Student: The target is a DNA-binding protein from Bacteroidota: MKQMKDKFFPDSNILLYLIREFQDKKEIAITLLEKSPVISIQVINENINVCHKKFKLPDDTMKTHIEVLFERCHVSQIHKETIEDAISVMVKYKFSYYDSLIIASALETKCKVLYSEDMQHKQNIEIAGKNGIRKLTFINPFL

The starting nanobody, numbered sequentially along its chain, is: EVQLVESGGGVVQPGGSLRLSCVASRITFSTKSMAWYRQTPGNQRDWLATIFSKGAALYADSVKGRFTVSRDNAKNTVYLQMNSLRPEDTALYYCRDYNDKYWGQGTLVTVSS

A model of the two together, with the target as the first chain:
């Protein structure tokens, strides 16, 4: 019987460790990338914004970072349904809207785990979807 | 078990160049990200560069502009071209397969007059 790999979703901050000078966290982020994670186009947008505005990276470094994300990740789109699910997550669990959008994308793509440094480690969430209850566990990969 | 064999080290003058090679066996090389590290005695291994499967590369600030990583998937080989070498580049250089924490024995680079 072949074992199916569970899908997982690293949040924007996990991926930014690829270009930061924190070697141990960078190595974990690269190891996650080797396993073909799911992310959304919103994660791409957030990484561009942080690289440009906060880190003020040279253009070629920023372009290379984004190239790596598209190469190594399945990048899902955001649709009206994604936004509606994000609102439902925000109302039910009281996360910020942009955190809720990440969570909604992870749920819609059937991820089992959301990797995040900032969310509650081992917190479980559920939301009703059209095909039954969708579940997601938050994991801090640095612990 | 993955085997990684580094070569190409040697003694070179400051300002000189060397090209290191790392041959990998028993992996699906064309889909793997590969990295170069270096280590001086008494210190942990320092990350230098990662090359991803389609050839995009990230570099540590200390070597950016001087070192270039490349790959030849047909030969299961990753390269590190080192230019404008400085005495502080003296170290044992390792390649790495990211998923499996395998290390080779390294190849020694000495930069001295």
């Amino acid at each position: 019987m072949k074992q199916m790999k569970d899908k997982f979703f690293p949040d924007s901050n996990i991926l930014l460790y690829l270009i930061r000078e924190f070697q141990d966290k960078k190595e974990i982020a690269i190891t996650l990338l080797e396993k073909s994670p799911v992310i959304s186009i919103q994660v791409i947008n957030e990484n561009i914004n942080v690289c440009h505005k906060k880190f003020k990276l040279p253009d070629d470094t920023m372009k290379t970072h984004i190239e790596v994300l598209f190469e190594r990740c399945h990048v899902s789109q955001i649709h009206k349904e994604t936004i509606e699910d994000a609102i439902s997550v925000m109302v039910k669990y009281k996360f910020s809207y942009y955190d809720s959008l990440i969570i909604a994308s992870a749920l819609e793509t059937k991820c089992k785990v959301l990797y995040s440094e900032d969310m509650q480690h081992k917190q479980n969430i559920e939301i009703a979807g059209k095909n039954g209850i969708r579940k997601l566990t938050f994991i801090n990969p640095f612990l | 078990e993955v085997q990684l064999v580094e070569s190409g080290g040697g003694v070179v003058q400051p300002g000189g160049s060397l090209r290191l090679s790392c041959v990998a066996s028993r992996i699906t090389f064309s889909t793997k990200s590969m990295a170069w590290y270096r280590q001086t005695p008494g210190n942990q291994r320092d990350w230098l560069a990662t090359i991803f499967s389609k050839g995009a590369a990230l570099y540590a600030d200390s070597v950016k502009g001087r070192f270039t990583v490349s790959r030849d998937n047909a030969k299961n080989t990753v390269y590190l071209q080192m230019n404008s070498l400085r005495p502080e580049d003296t170290a044992l250089y390792y390649c790495r397969d990211y998923n499996d924490k395998y290390w080779g024995q390294g190849t020694l680079v000495t930069v001295s007059s």

None of these binders has been made or tested, so all structures and outcomes are predictions.

What happens with lysine in place of the binder's Asn99, in CDR3?

Tutor: The mutant underperforms the start in silico by a wide margin. Either residue only grazes target Glu34, but the binder shifts, and its framework residues Tyr37 and Arg45 lose hydrogen bonds to target Glu27 and Gln23, respectively.

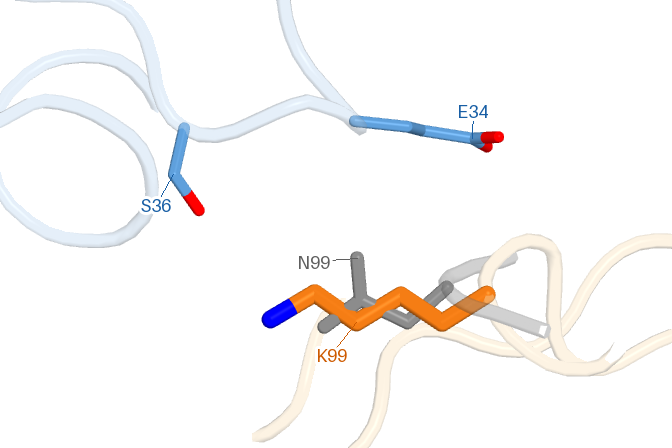
Lysine in place of Asn99 near target Glu34 and Ser36, with the old binder overlaid on the new pose (old side chain gray, new orange, target blue). Here and below, any dashes link polar atoms that lie close in one sampled model; only those that persist from model to model count as bonds in the text.

Student: And valine in place of Leu58, in CDR2?

Tutor: It also underperforms heavily. Leucine rests against target Leu18, whereas the shorter valine meets target Lys26 and Ile30 in a shifted pose that loses the same framework bonds. Reaching Leu18 may help seat the binder.

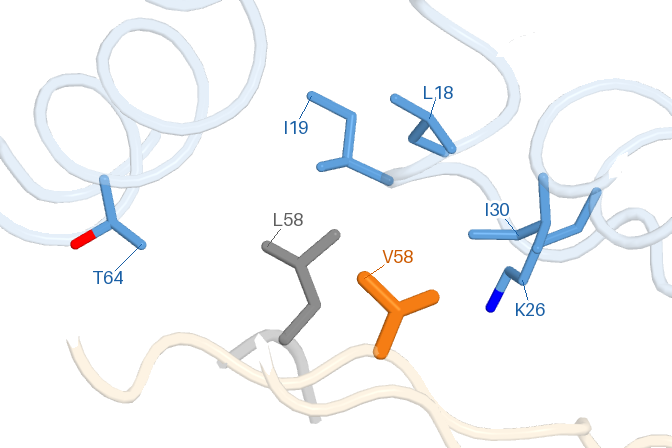
Valine in place of Leu58, with target Leu18, Ile19, Lys26, Ile30 and Thr64.

Student: What about histidine in place of Ser33, in CDR1?

Tutor: That falls far below the start in silico. Serine hydrogen-bonds to target Glu34 through both backbone and side chain, while the mutant has no reliable placement. A ring may be too bulky here.

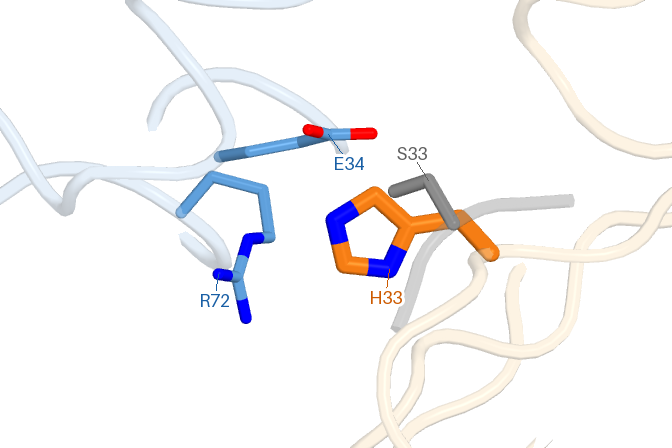
Histidine in place of Ser33, with target Glu34 and Arg72.

Student: How does asparagine in place of Ala57, in CDR2, fare?

Tutor: It underperforms by a large margin. Both residues merely brush target Thr64, so the local contact explains little. The binder moves, however, and its Arg45 and Trp47 lose their backbone hydrogen bonds to target Gln23.

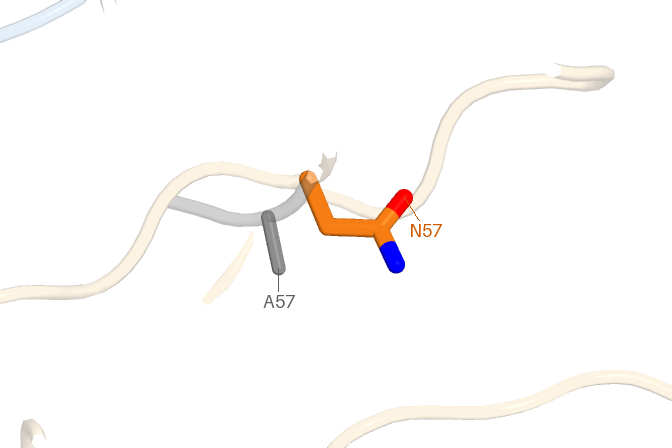
Asparagine in place of Ala57, with no target residue near enough to draw.

Student: And arginine in place of Lys32, in CDR1?

Tutor: This mutant outperforms the start in silico and becomes the best design so far, so Arg32 is carried forward. Both positive side chains just skim target Glu34, and the contacts don't explain the gain.

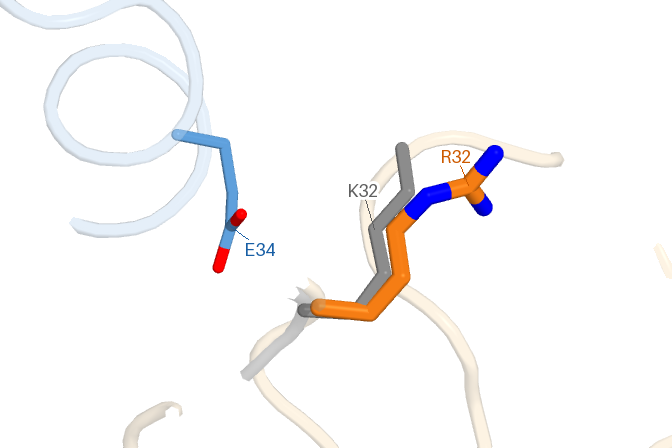
Arginine in place of Lys32, with target Glu34.

Student: What of aspartate in place of Thr28 with threonine in place of Ser33, both in CDR1?

Tutor: Together they underperform the best design so far. Position 28 has no lasting target contact either way. Thr33 presses against target Glu34 and keeps a hydrogen bond to it, but the backbone bond is gone.

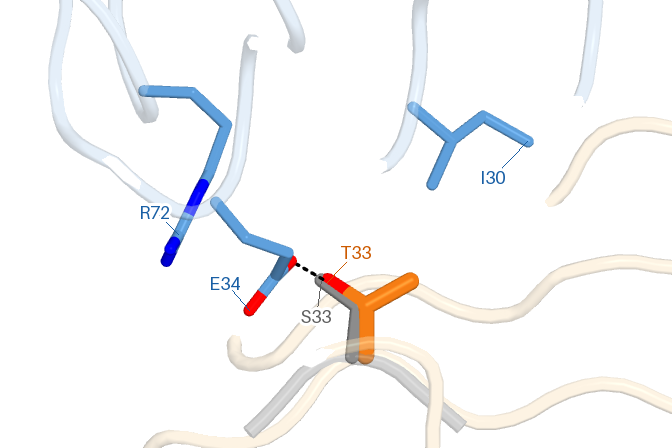
Threonine in place of Ser33, with target Ile30, Glu34 and Arg72.

Student: And serine in place of Thr50 with isoleucine in place of Leu58, in CDR2?

Tutor: The pair underperforms severely in silico. Thr50 lay at the edge of target Ile30 and Leu58 against target Leu18, but the mutant cannot be placed with confidence. Isoleucine branches near the backbone, as valine does, which may suit position 58 poorly, though either change could be responsible.

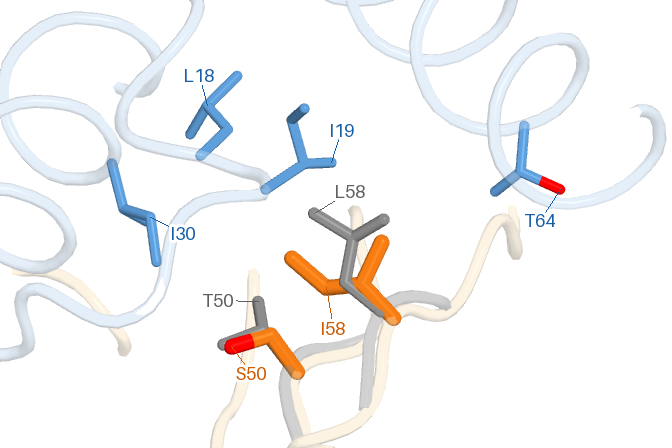
Serine in place of Thr50 and isoleucine in place of Leu58, overlaid on the earlier pose, with target Leu18, Ile19, Ile30 and Thr64.

Student: What does threonine in place of Ser33 do alone?

Tutor: It underperforms the best design so far even without Asp28. Again it gains packing against target Glu34 and loses the backbone hydrogen bond, suggesting that the extra methyl group disturbs a close fit.

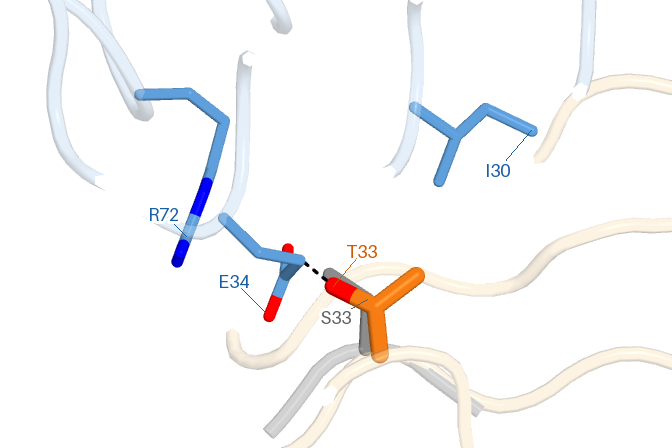
Threonine in place of Ser33, beside target Ile30, Glu34 and Arg72.

Student: Suppose histidine in place of Arg32 accompanies threonine in place of Ser33?

Tutor: That underperforms too. His32, like arginine, hardly reaches target Glu34, and Thr33 still lacks the backbone bond. Binder Phe52 picks up target Leu33, while binder Ser53 loses a hydrogen bond to target Glu71.

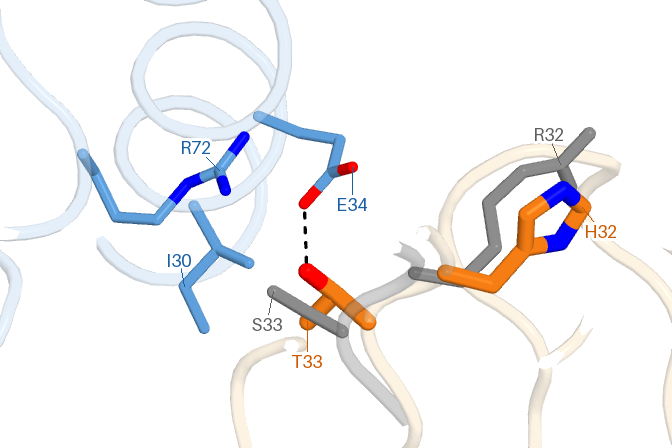
Histidine in place of Arg32 and threonine in place of Ser33, with target Ile30, Glu34 and Arg72.

Student: How about aspartate in place of Thr50 and arginine in place of Phe52, in CDR2?

Tutor: In silico, this greatly underperforms the best design so far, and no dependable pose emerges. Phe52 lay against target Val68 and Arg72, with Thr50 near target Ile30. Charges probably suit this largely greasy patch poorly, and arginine could repel Arg72.

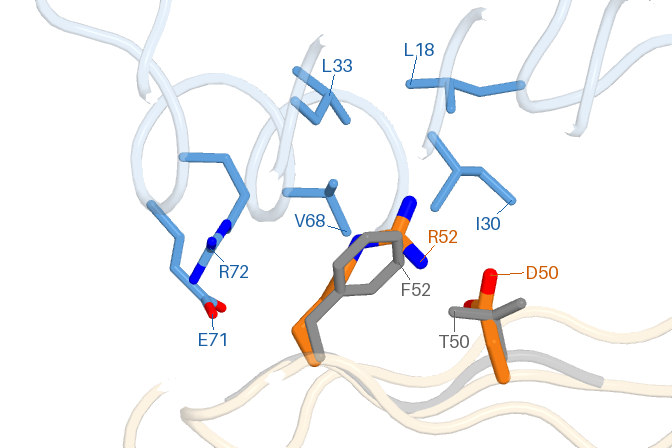
Aspartate in place of Thr50 and arginine in place of Phe52, overlaid on the earlier pose, with target residues including Ile30, Val68 and Arg72.

Student: And glutamate in place of Ser33 with leucine in place of Phe52?

Tutor: This mutant also underperforms by far, and its placement is uncertain. Glutamate would bring negative charge to target Glu34, where serine hydrogen-bonded, and leucine would offer target Val68 and Arg72 less surface than the ring. Either could matter.

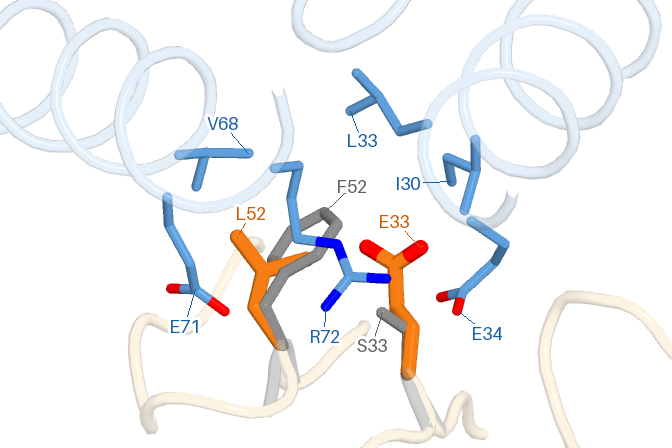
Glutamate in place of Ser33 and leucine in place of Phe52, overlaid on the earlier pose, with target residues including Glu34, Val68 and Arg72.

Student: What about valine in place of Thr31, in CDR1, with aspartate in place of Ser53, in CDR2?

Tutor: They underperform sharply in silico. Val31 loses threonine's faint contact with target Glu34 and Arg72. Asp53 trades serine's hydrogen bonds with target Glu71 and Arg72 for a salt bridge to Arg72, and binder Lys54 loses its backbone bond to Glu71. An acid so near Glu71 may cost more than the bridge returns.

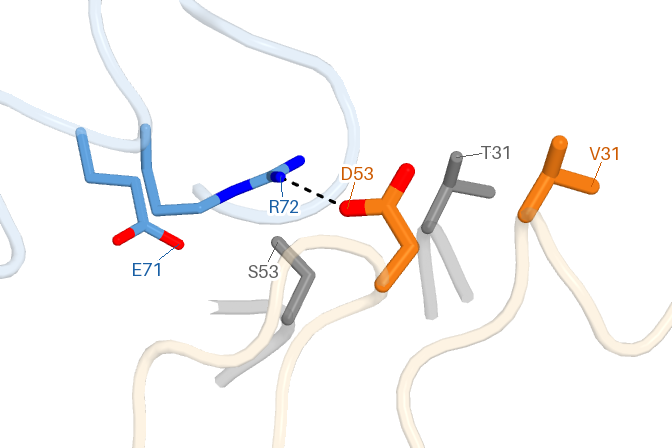
Valine in place of Thr31 and aspartate in place of Ser53, with target Glu71 and Arg72.

Student: And phenylalanine in place of Tyr98 with glycine in place of Asn99, in CDR3?

Tutor: The mutant outperforms the best design so far in silico, and both changes are kept alongside Arg32. Tyr98 leaned on target Ile30; Phe98, without the hydroxyl, also lies against target Glu27. Gly99, like asparagine, scarcely meets target Glu34. Binder Thr50 and Phe52 gain packing against target Ile30 and Leu33, respectively. A snugger fit along this helix may be the reason, but neither change can be credited alone.

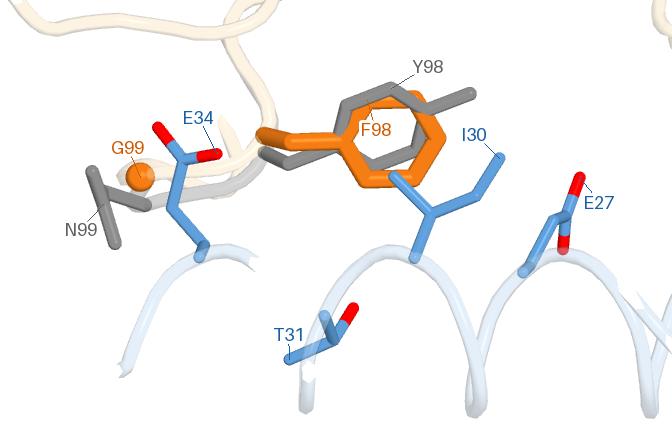
Phenylalanine in place of Tyr98 and glycine in place of Asn99, with target Glu27, Ile30, Thr31 and Glu34.

Student: What comes of alanine in place of Ser33 and phenylalanine in place of Leu58?

Tutor: It roughly matches the best design so far, which stays. Ala33 loses the side-chain hydrogen bond to target Glu34 but packs there and keeps the backbone bond. Phe58 extends from target Leu18 to Ile19, Thr64, His65 and Val68, while binder Ser53 loses its bond to target Arg72. Gains and losses may cancel.

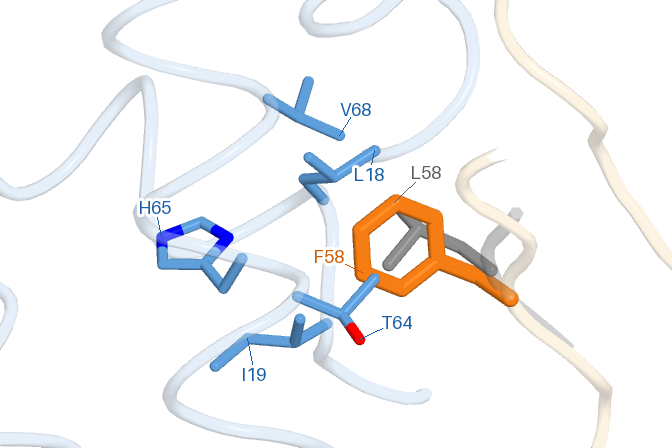
Phenylalanine in place of Leu58, with target Leu18, Ile19, Thr64, His65 and Val68.

Student: And isoleucine in place of Phe52 with asparagine in place of CDR3's Arg96?

Tutor: It comes out about level in silico, and neither change is kept. Phe52 covered target Leu33, Val68 and Arg72; Ile52 meets Glu67, Val68 and Glu71 in a shifted pose. Asn96 gives up arginine's salt bridge to target Glu27. Binder Ser33 moves its hydrogen bonds from target Glu34 to Glu71 and Arg72, which may compensate.

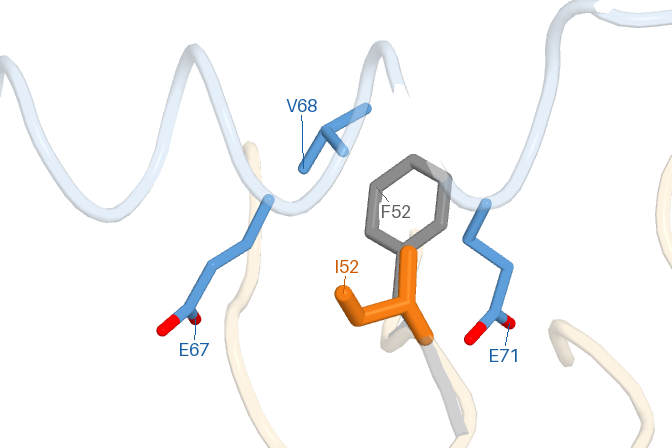
Isoleucine in place of Phe52, with the old binder overlaid on the new pose beside target Glu67, Val68 and Glu71.

Student: Which design is best overall?

Tutor: The one carrying Arg32, Phe98 and Gly99, which far outperforms the start in silico and has a confidently predicted interface: EVQLVESGGGVVQPGGSLRLSCVASRITFSTRSMAWYRQTPGNQRDWLATIFSKGAALYADSVKGRFTVSRDNAKNTVYLQMNSLRPEDTALYYCRDFGDKYWGQGTLVTVSS

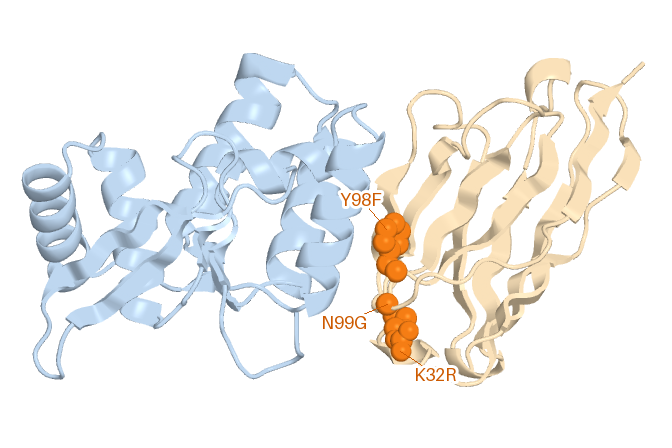
The final complex, with the target pale blue, the binder pale orange and the changed side chains as orange spheres.

Student: What does this target want from a binder?

Tutor: The predictions favor nonpolar packing on its helices: binder Phe98 and Thr50 against target Ile30, Phe52 against target Leu33 and Val68, and leucine, or perhaps phenylalanine, at 58 against target Leu18. Polar contacts surround these, from binder Tyr37 and Arg96 to target Glu27, Arg45 and Trp47 to target Gln23, and a neutral Ser53 to target Arg72. Binder position 33 does best with a small residue whose backbone can bond to target Glu34. Arginine is favored at 32, and glycine at 99 in company with Phe98.

They disfavor threonine or histidine at 33, valine at 58, and Asn57 or Lys99, although those last positions hardly touch the target. Less certainly, since the changes came in pairs, they argue against new charges at 33, 50, 52 and 53.